Designing a minibinder against kynurenine formamidase

The target is kynurenine formamidase from Lachnospiraceae, an enzyme of tryptophan breakdown. Its site combines a helical stretch, several strands and nearby loops, with hydrophobic side chains lying among charged ones. None of the binders here has been made or tested, and all structures and binding effects are computed predictions.

The target sequence: MKLYDISGEQFSAMDAPRHLMTEEGTAQTTLDRSLGICQVAELEGKVTREVLEEVMEEDCERLLIRGDAQITRDGADYLAEKKLVLLGVEQETVGNETSGNDVHQQLLKKGTVIVENLNLEKVTSGHYFLVAAPVKKKHQYGGPIRAVLIEN

The starting binder, a helical protein of 93 residues: MSIEEAERRLRRLFAKLDPKKRIKVLMLLIYYALLIDDDLFESYLEKIDDAEEEDFEEVFEEVVEELAEELEDSEDAEEMIDEVMEKVERLLS

A model of the two together, with the target as the first chain:
């Protein structure tokens, strides 16, 4: 069994939709979304719909992107259509400077937890069990986190 | 449900699990320990990182005991216990 600390050197950060706690039928917490099987993919540059269709496995619910990647608007549309549970990136934001807020808000509105500033340099592409936990209870909807991967 | 009932159910479930499922349940419980105290999270991560499969039961008992102690003083104990048990069952389904 092998553990990988994927927290950034200063810290990784999480942003989670608050409305998940008030959605009909289920009191879903950030835990449901930030703890479970994930797929790690190595990608560089623009992450478009076509790229995601090729890389994501059919049952991928949580995606971590290793590399200097920028998710495009049509890529974010695809992730929302797939009802992605969690998206993690190594950069400070999931989009680019011009479209970053649109991509970030689109994913949050569809219930996707976003994790940023991950350190995946020691992690190869594949499947892992992810634990992304808030440093304190008050951070469960936004703030610094600890993140680890357990080899599956 | 009561703390004592939850502990009995968790022990029963844990005893039947293979090692990969045991580690998933342990990490779920440790996630809840982090919500109480982040020093507990670091301590238990180190124990799991060093643990062999035969050590998982000992780590499990330590985590369950710590959570039970923290929850006995909590106004929200029954609600958190119900949530934990629901999440464990979903994780294993």
């Amino acid at each position: 069994m092998k553990l990988y600390d994927i927290s950034g050197e200063q810290f990784s950060a999480m942003d989670a939709p608050r409305h998940l706690m008030t959605e009909e039928g289920t009191a879903q917490t950030t835990l449901d979304r930030s703890l479970g099987i994930c797929q790690v993919a190595e990608l560089e540059g623009k992450v478009t719909r076509e790229v995601l269709e090729e890389v994501m496995e059919e049952d991928c619910e949580r995606l971590l992107i290793r590399g200097d990647a920028q998710i495009t608007r049509d890529g974010a549309d695809y992730l929302a259509e797939k009802k992605l549970v969690l998206l993690g990136v190594e950069q400070e934001t999931v989009g680019n400077e011009t479209s970053g807020n649109d991509v970030h808000q689109q994913l949050l509105k569809k219930g996707t937890v976003i994790v940023e500033n991950l350190n995946l340099e020691k992690v190869t592409s594949g499947h892992y069990f992810l634990v992304a936990a808030p440093v304190k209870k008050k951070h469960q909807y936004g703030g610094p986190i600890r993140a680890v991967l357990i080899e599956n | 449900m009561s703390i004592e009932e939850a502990e009995r159910r968790l022990r029963r479930l844990f005893a039947k699990l293979d090692p990969k499922k045991r580690i998933k349940v342990l990490m779920l419980l440790i996630y809840y320990a982090l919500l109480i105290d982040d020093d507990l999270f670091e301590s238990y991560l180190e124990k799991i990182d060093d643990a062999e499969e035969e050590d998982f039961e000992e780590v499990f008992e330590e985590v369950v005991e710590e959570l039970a102690e923290e929850l006995e003083d909590s106004e929200d104990a029954e609600e958190m216990i119900d949530e934990v048990m629901e999440k464990v069952e979903r994780l294993l389904s």

Each variant is built on the best design so far, the incumbent, and compared with it. Mutations are always in the binder and come in pairs, so an outcome belongs to the pair.

We begin in helix 2 with Ile23 to Glu and Met27 to Leu. Predicted affinity rises, and this variant becomes the incumbent. Glu23 lies against the target's Met1 and Ile150 as isoleucine did, presumably using the nonpolar stem of its side chain. Leu27 keeps methionine's contacts with target Val131 and Ile150 and adds Phe129, so a branched side chain seems to suit this hydrophobic patch.

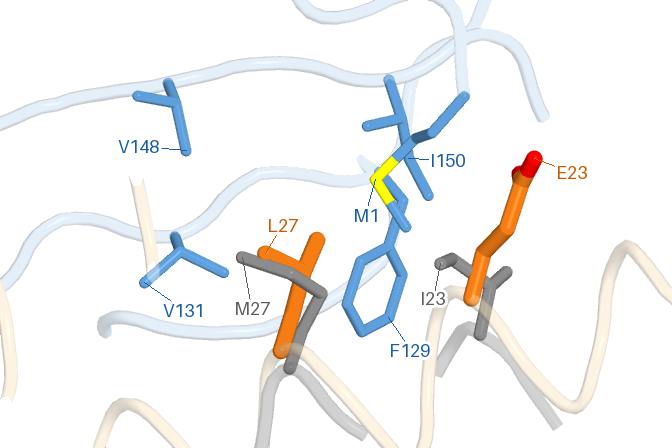
Binder Met27 to Leu and Ile23 to Glu near target Met1, Phe129, Val131 and Ile150, with old side chains gray, new ones orange and target residues blue. The close-ups each come from a single predicted structure, whose polar contacts are dashed; some don't hold up in repeat predictions, and the text doesn't count them.

Leu45 to Glu in helix 3, with Glu52 to Leu in the following loop, scores far below the incumbent. No reliable pose emerges. Leu45 rests against the target's Arg146 and Val148, whereas Glu52 only grazes target Met1. Placing a carboxylate against valine is a plausible cost, even with arginine nearby.

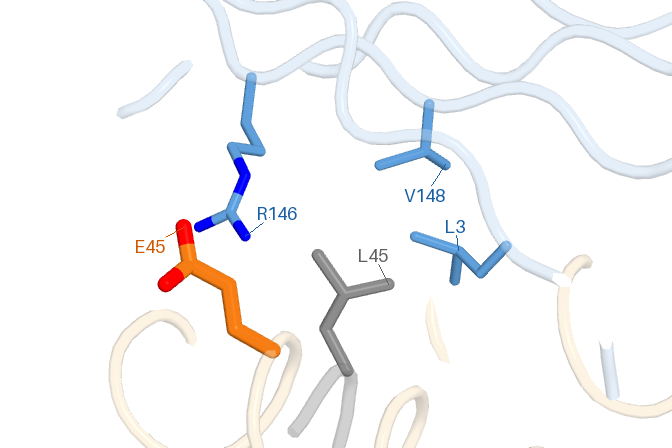
Binder Leu45 to Glu, overlaid on the earlier design's pose, with target Leu3, Arg146 and Val148.

Leu26 to Met and Tyr31 to Leu, both in helix 2, are predicted to be very damaging. The binder can no longer be placed with confidence. Leu26 hardly reaches target Met1, but Tyr31 spans the target's Leu31, Leu35, Ala133 and Pro134 and hydrogen-bonds to its Ser34. Leucine has neither the broad ring nor the hydroxyl, which may explain the loss.

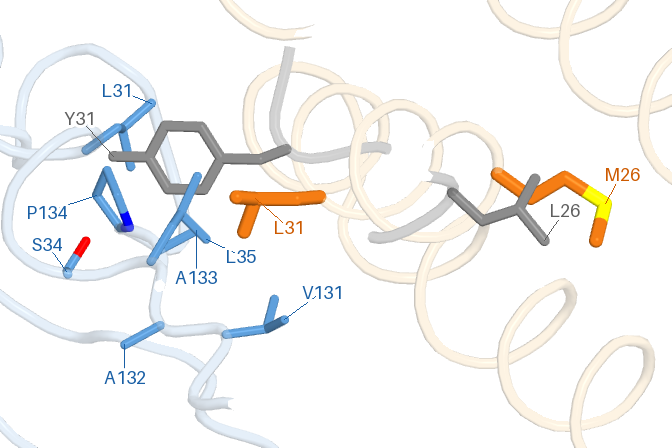
Binder Tyr31 to Leu and Leu26 to Met, with target Leu31, Ser34, Leu35, Ala133 and Pro134.

Ile48 to Phe in helix 3, together with Glu52 to Asp, gives a poorer predicted binder. The ring keeps the contact with target Met1 and adds Leu3, while Asp52 loses its light touch on Met1. Meanwhile, binder Glu23 and Leu27 both leave target Ile150, and Leu27 also leaves Phe129. Extra bulk may shift the binder off that patch.

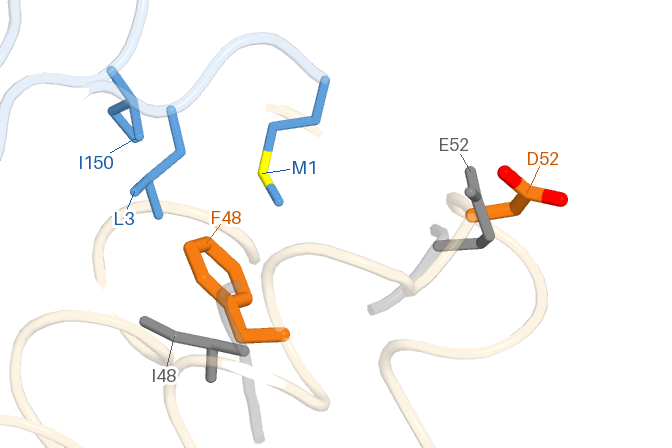
Binder Ile48 to Phe and Glu52 to Asp, with target Met1, Leu3 and Ile150.

Leu34 to Ala in helix 2 and Arg90 to Lys in helix 5 are computed to be favorable, and both are kept. Leucine lay against target Pro134; alanine instead makes a backbone-to-backbone hydrogen bond with target Lys136, and binder Leu35 forms one with Lys137. A smaller side chain probably lets the main chains approach. Lys90 preserves arginine's salt bridge to target Asp32.

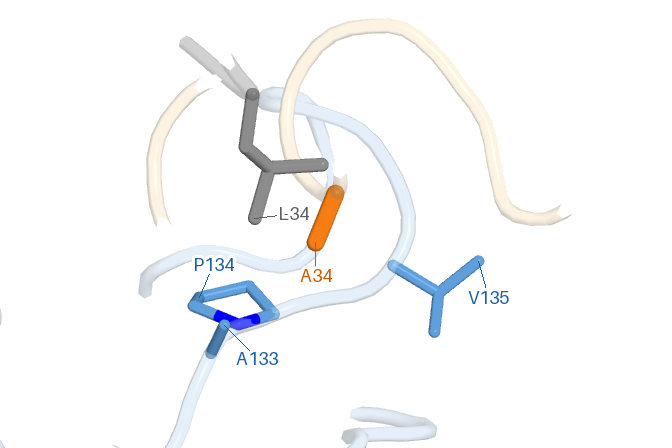
Binder Leu34 to Ala, with target Ala133, Pro134 and Val135.

With Ile30 to Leu in helix 2 and Glu83 to Met in helix 5, predicted affinity rises, giving a new incumbent. Position 30 has no lasting target contact before or after. Position 83 trades a hydrogen bond to target Thr29 for packing against Ala27 and Gln28, which a flexible nonpolar chain can supply. Binder Glu86 also meets target Gln28.

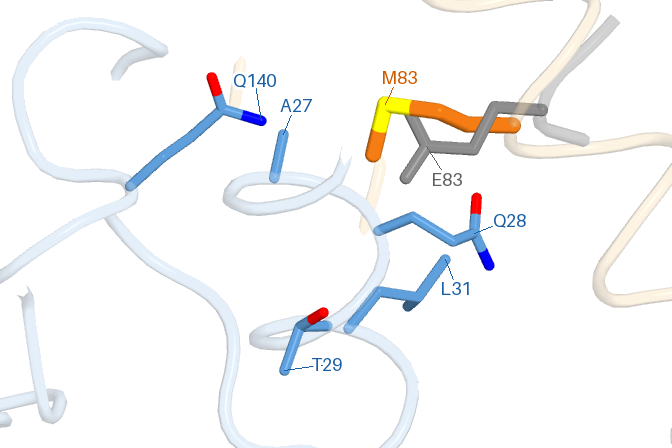
Binder Glu83 to Met, with target Ala27, Gln28, Thr29 and Leu31.

Ala34 to Leu, with Asp38 to Tyr in helix 3, is computed to be strongly unfavorable. The pose becomes uncertain. Ala34 makes the backbone bond to target Lys136, and Asp38 forms a salt bridge with target Arg146. Earlier designs accommodated Leu34, so suspicion falls more on the bulky, uncharged tyrosine.

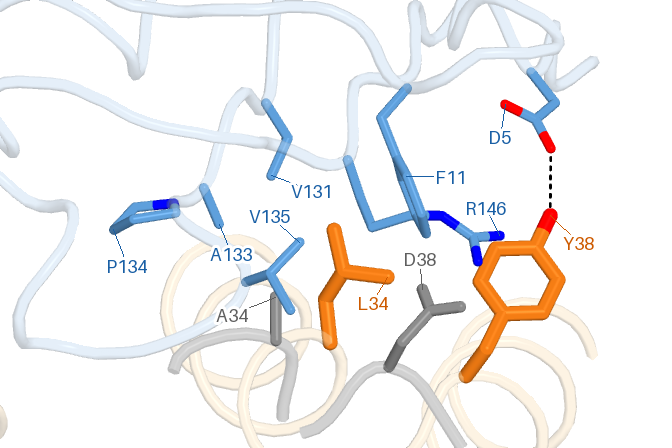
Binder Ala34 to Leu and Asp38 to Tyr, with target Ala133, Pro134, Val135 and Arg146.

Leu35 to Arg in helix 2 and Glu42 to Asp in helix 3 score below the incumbent. Asp42 retains the salt bridge to target Arg146. Leu35 sits against target Pro134 and Gln140 and bonds to the backbone of Lys137, but arginine merely brushes that loop. Its positive charge is probably ill suited beside the target's Lys136 and Lys137.

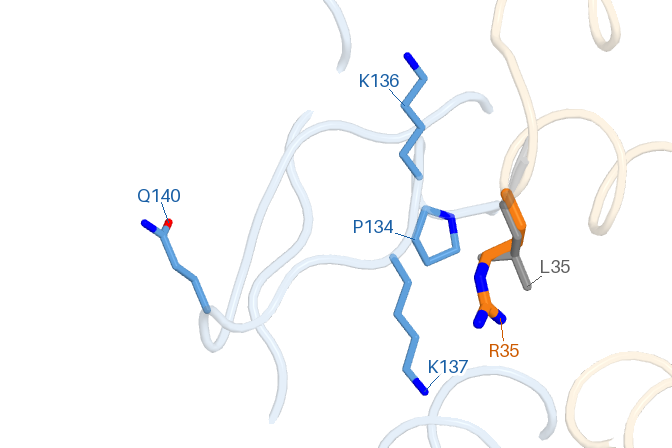
Binder Leu35 to Arg, with target Pro134, Lys136, Lys137 and Gln140.

For Phe41 to Arg in helix 3 and Ala51 to Glu in the next loop, predicted affinity falls steeply. No trustworthy complex is obtained. Phe41 lies along target Arg146, so an arginine here would likely meet repulsion. Ala51 shares a backbone hydrogen bond with target Met1, which a larger, charged residue might also disturb.

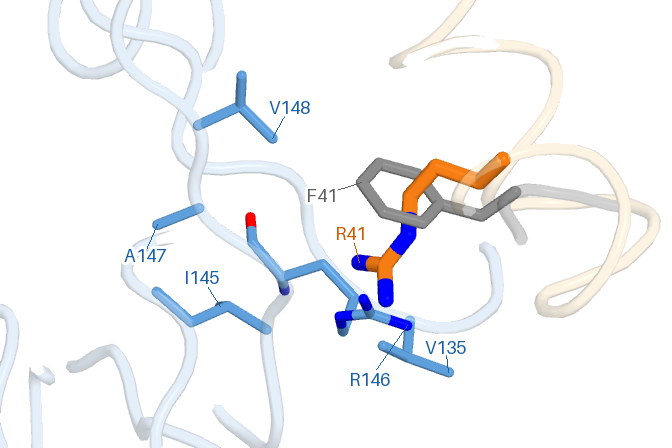
Binder Phe41 to Arg, overlaid on the earlier design's pose, with target Val135, Arg146 and Val148.

Leu35 to Tyr, paired with Glu86 to His in helix 5, makes a poorer predicted binder. Tyrosine keeps the target's Pro134 and the Lys137 backbone bond, exchanging packing against Gln140 for Lys137. His86 touches target Gln28 as glutamate did. These small differences do not clearly explain the decline.

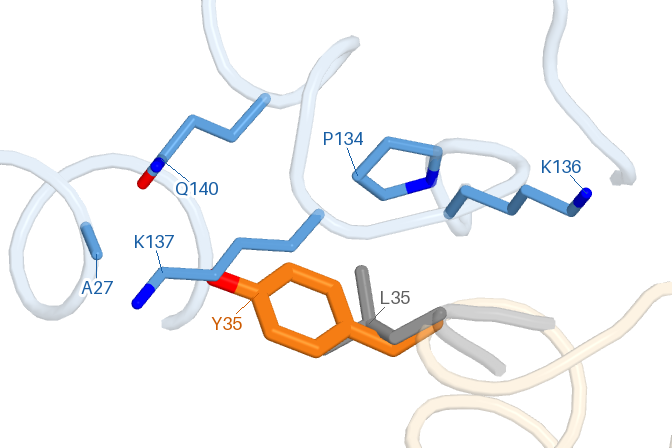
Binder Leu35 to Tyr, with target Pro134, Lys136, Lys137 and Gln140.

Leu17 to Met, in the loop before helix 2, and Met83 to Glu are predicted to be tolerated, scoring about level with the incumbent, which stays. Residue 17 has no steady target contact either way. Glu83 gives up target Ala27 and Gln28 and only skims Thr29 and Leu31. This cautions against crediting Met83 alone for the earlier gain.

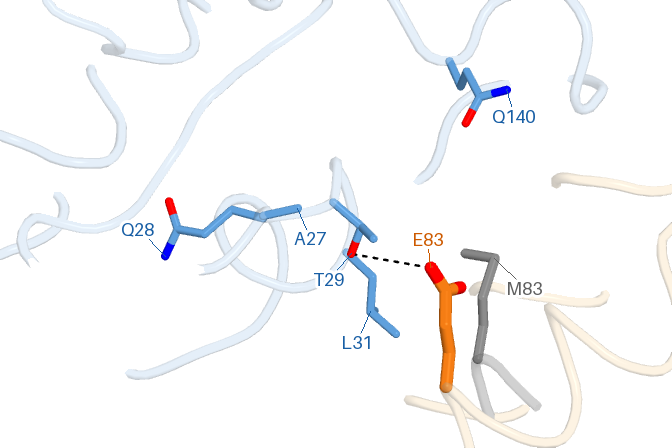
Binder Met83 to Glu, with target Ala27, Gln28, Thr29 and Leu31.

Leu26 to Lys with Glu86 to Asp scores far below the incumbent. The shorter Asp86 no longer reaches target Gln28. Lys26 grazes target Met1 as leucine did, but binder Ile48 and Phe56 both lose Met1. Both replacements of Leu26 occur in heavy losses, so it may support the binder's own fold, though neither was tried alone.

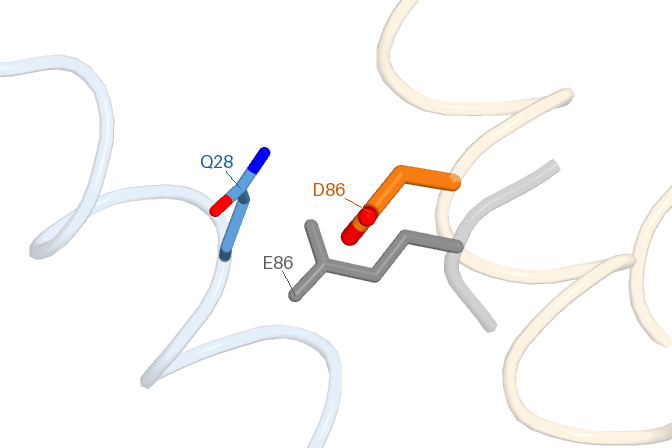
Binder Glu86 to Asp, with target Gln28.

Leu35 to Trp and Glu52 to Phe are computed to be unfavorable. Residue 52 stays clear of the target. Tryptophan keeps target Pro134 and reaches Thr26, Ala27, Val135 and Lys136, but loses the Lys137 backbone bond. Binder Glu23 and Lys24 also leave target Ile150 and Phe129, respectively, suggesting that the large ring displaces helix 2.

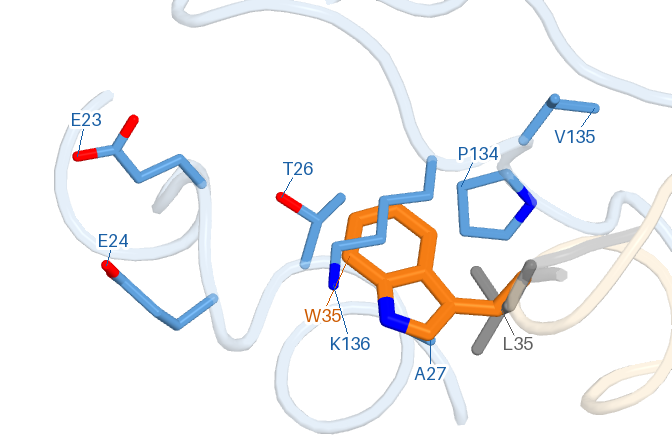
Binder Leu35 to Trp, with target Thr26, Ala27, Pro134, Val135 and Lys136.

Lys24 to Tyr in helix 2 and Asp38 to Glu are predicted to be advantageous, and both are carried forward. Lysine touched only target Phe129; tyrosine also covers Ile150 and hydrogen-bonds to Asn152. A ring with a polar tip seems well matched to the edge of a hydrophobic patch. Glu38 maintains the salt bridge to target Arg146.

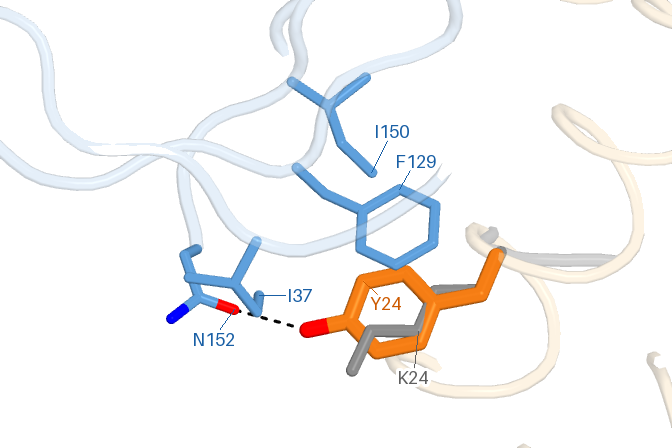
Binder Lys24 to Tyr, with target Ile37, Phe129, Ile150 and Asn152.

With Asp18 to Ser, in the loop before helix 2, and Leu35 to Ala, predicted affinity falls. Neither residue at 18 engages the target steadily. Ala35 holds the backbone bond to target Lys137 but loses Pro134, so leucine's side chain appears to matter as well.

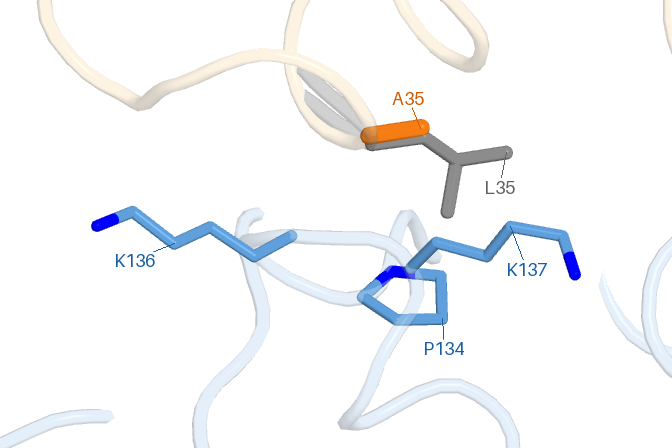
Binder Leu35 to Ala, with target Pro134, Lys136 and Lys137.

Leu35 to Ala, now with Lys87 to Gln in helix 5, scores below the incumbent. Alanine makes only glancing contact with the target's Pro134 loop. Lys87 lies across target Leu31 and Leu35, pairs with Asp32 and hydrogen-bonds to the Leu35 backbone. Glutamine, shorter and neutral, retains only Leu31, which probably contributes to the loss.

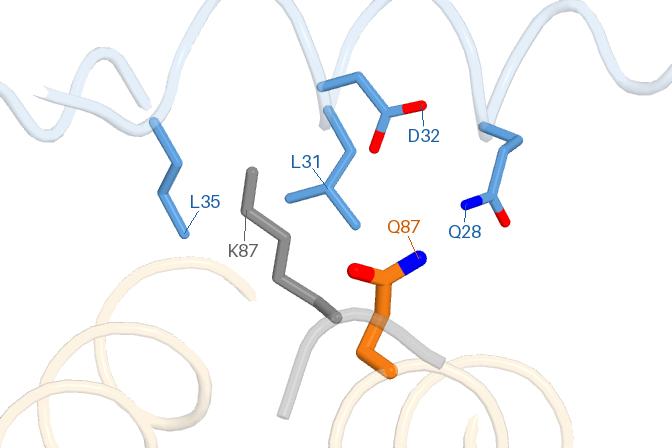
Binder Lys87 to Gln, with target Gln28, Leu31, Asp32 and Leu35.

The best design is therefore the one that introduced Tyr24 and Glu38. It also carries Glu23, Leu27, Leu30, Ala34, Met83 and Lys90, and is a far better predicted binder than the start, with a confidently modelled interface.

Its sequence: MSIEEAERRLRRLFAKLDPKKREYVLLLLLYYAALIDEDLFESYLEKIDDAEEEDFEEVFEEVVEELAEELEDSEDAEEMIDMVMEKVEKLLS

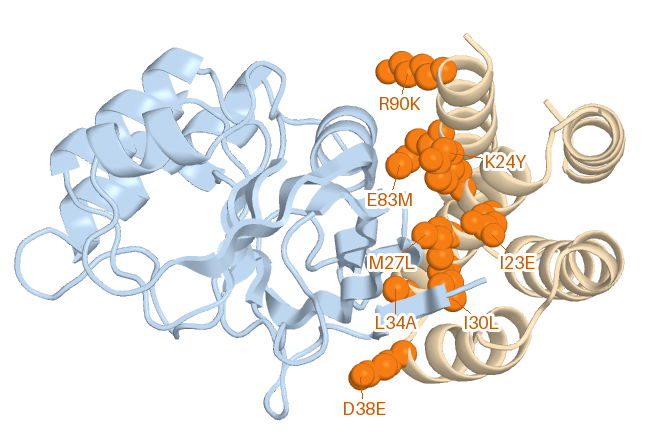
The final complex, with the target pale blue, the binder pale orange and side chains that differ from the start as orange spheres.

The predictions favor an interface centered on binder helix 2. Tyr24 and Leu27 cover the target's hydrophobic patch around Phe129 and Ile150, and the broad ring of Tyr31 reaches from target Leu31 to Pro134. A small residue at binder position 34 and leucine at 35 accompany backbone bonds to target Lys136 and Lys137. On the flanks, binder acids at 38 and 42 and Phe41 engage target Arg146, nonpolar residues at 45 and 48 meet target Leu3 and Met1, and binder lysines at 87 and 90 pair with target Asp32.

With the caution that every mutation had a partner, the predictions argue against positive charge at binder positions 26, 35 and 41, an acid at 45, aromatic rings at 35, 38 and 48, and shortening Tyr31, Leu35 or Lys87. They favor side chains that fill their patch while leaving the backbone bonds and neighboring contacts in place.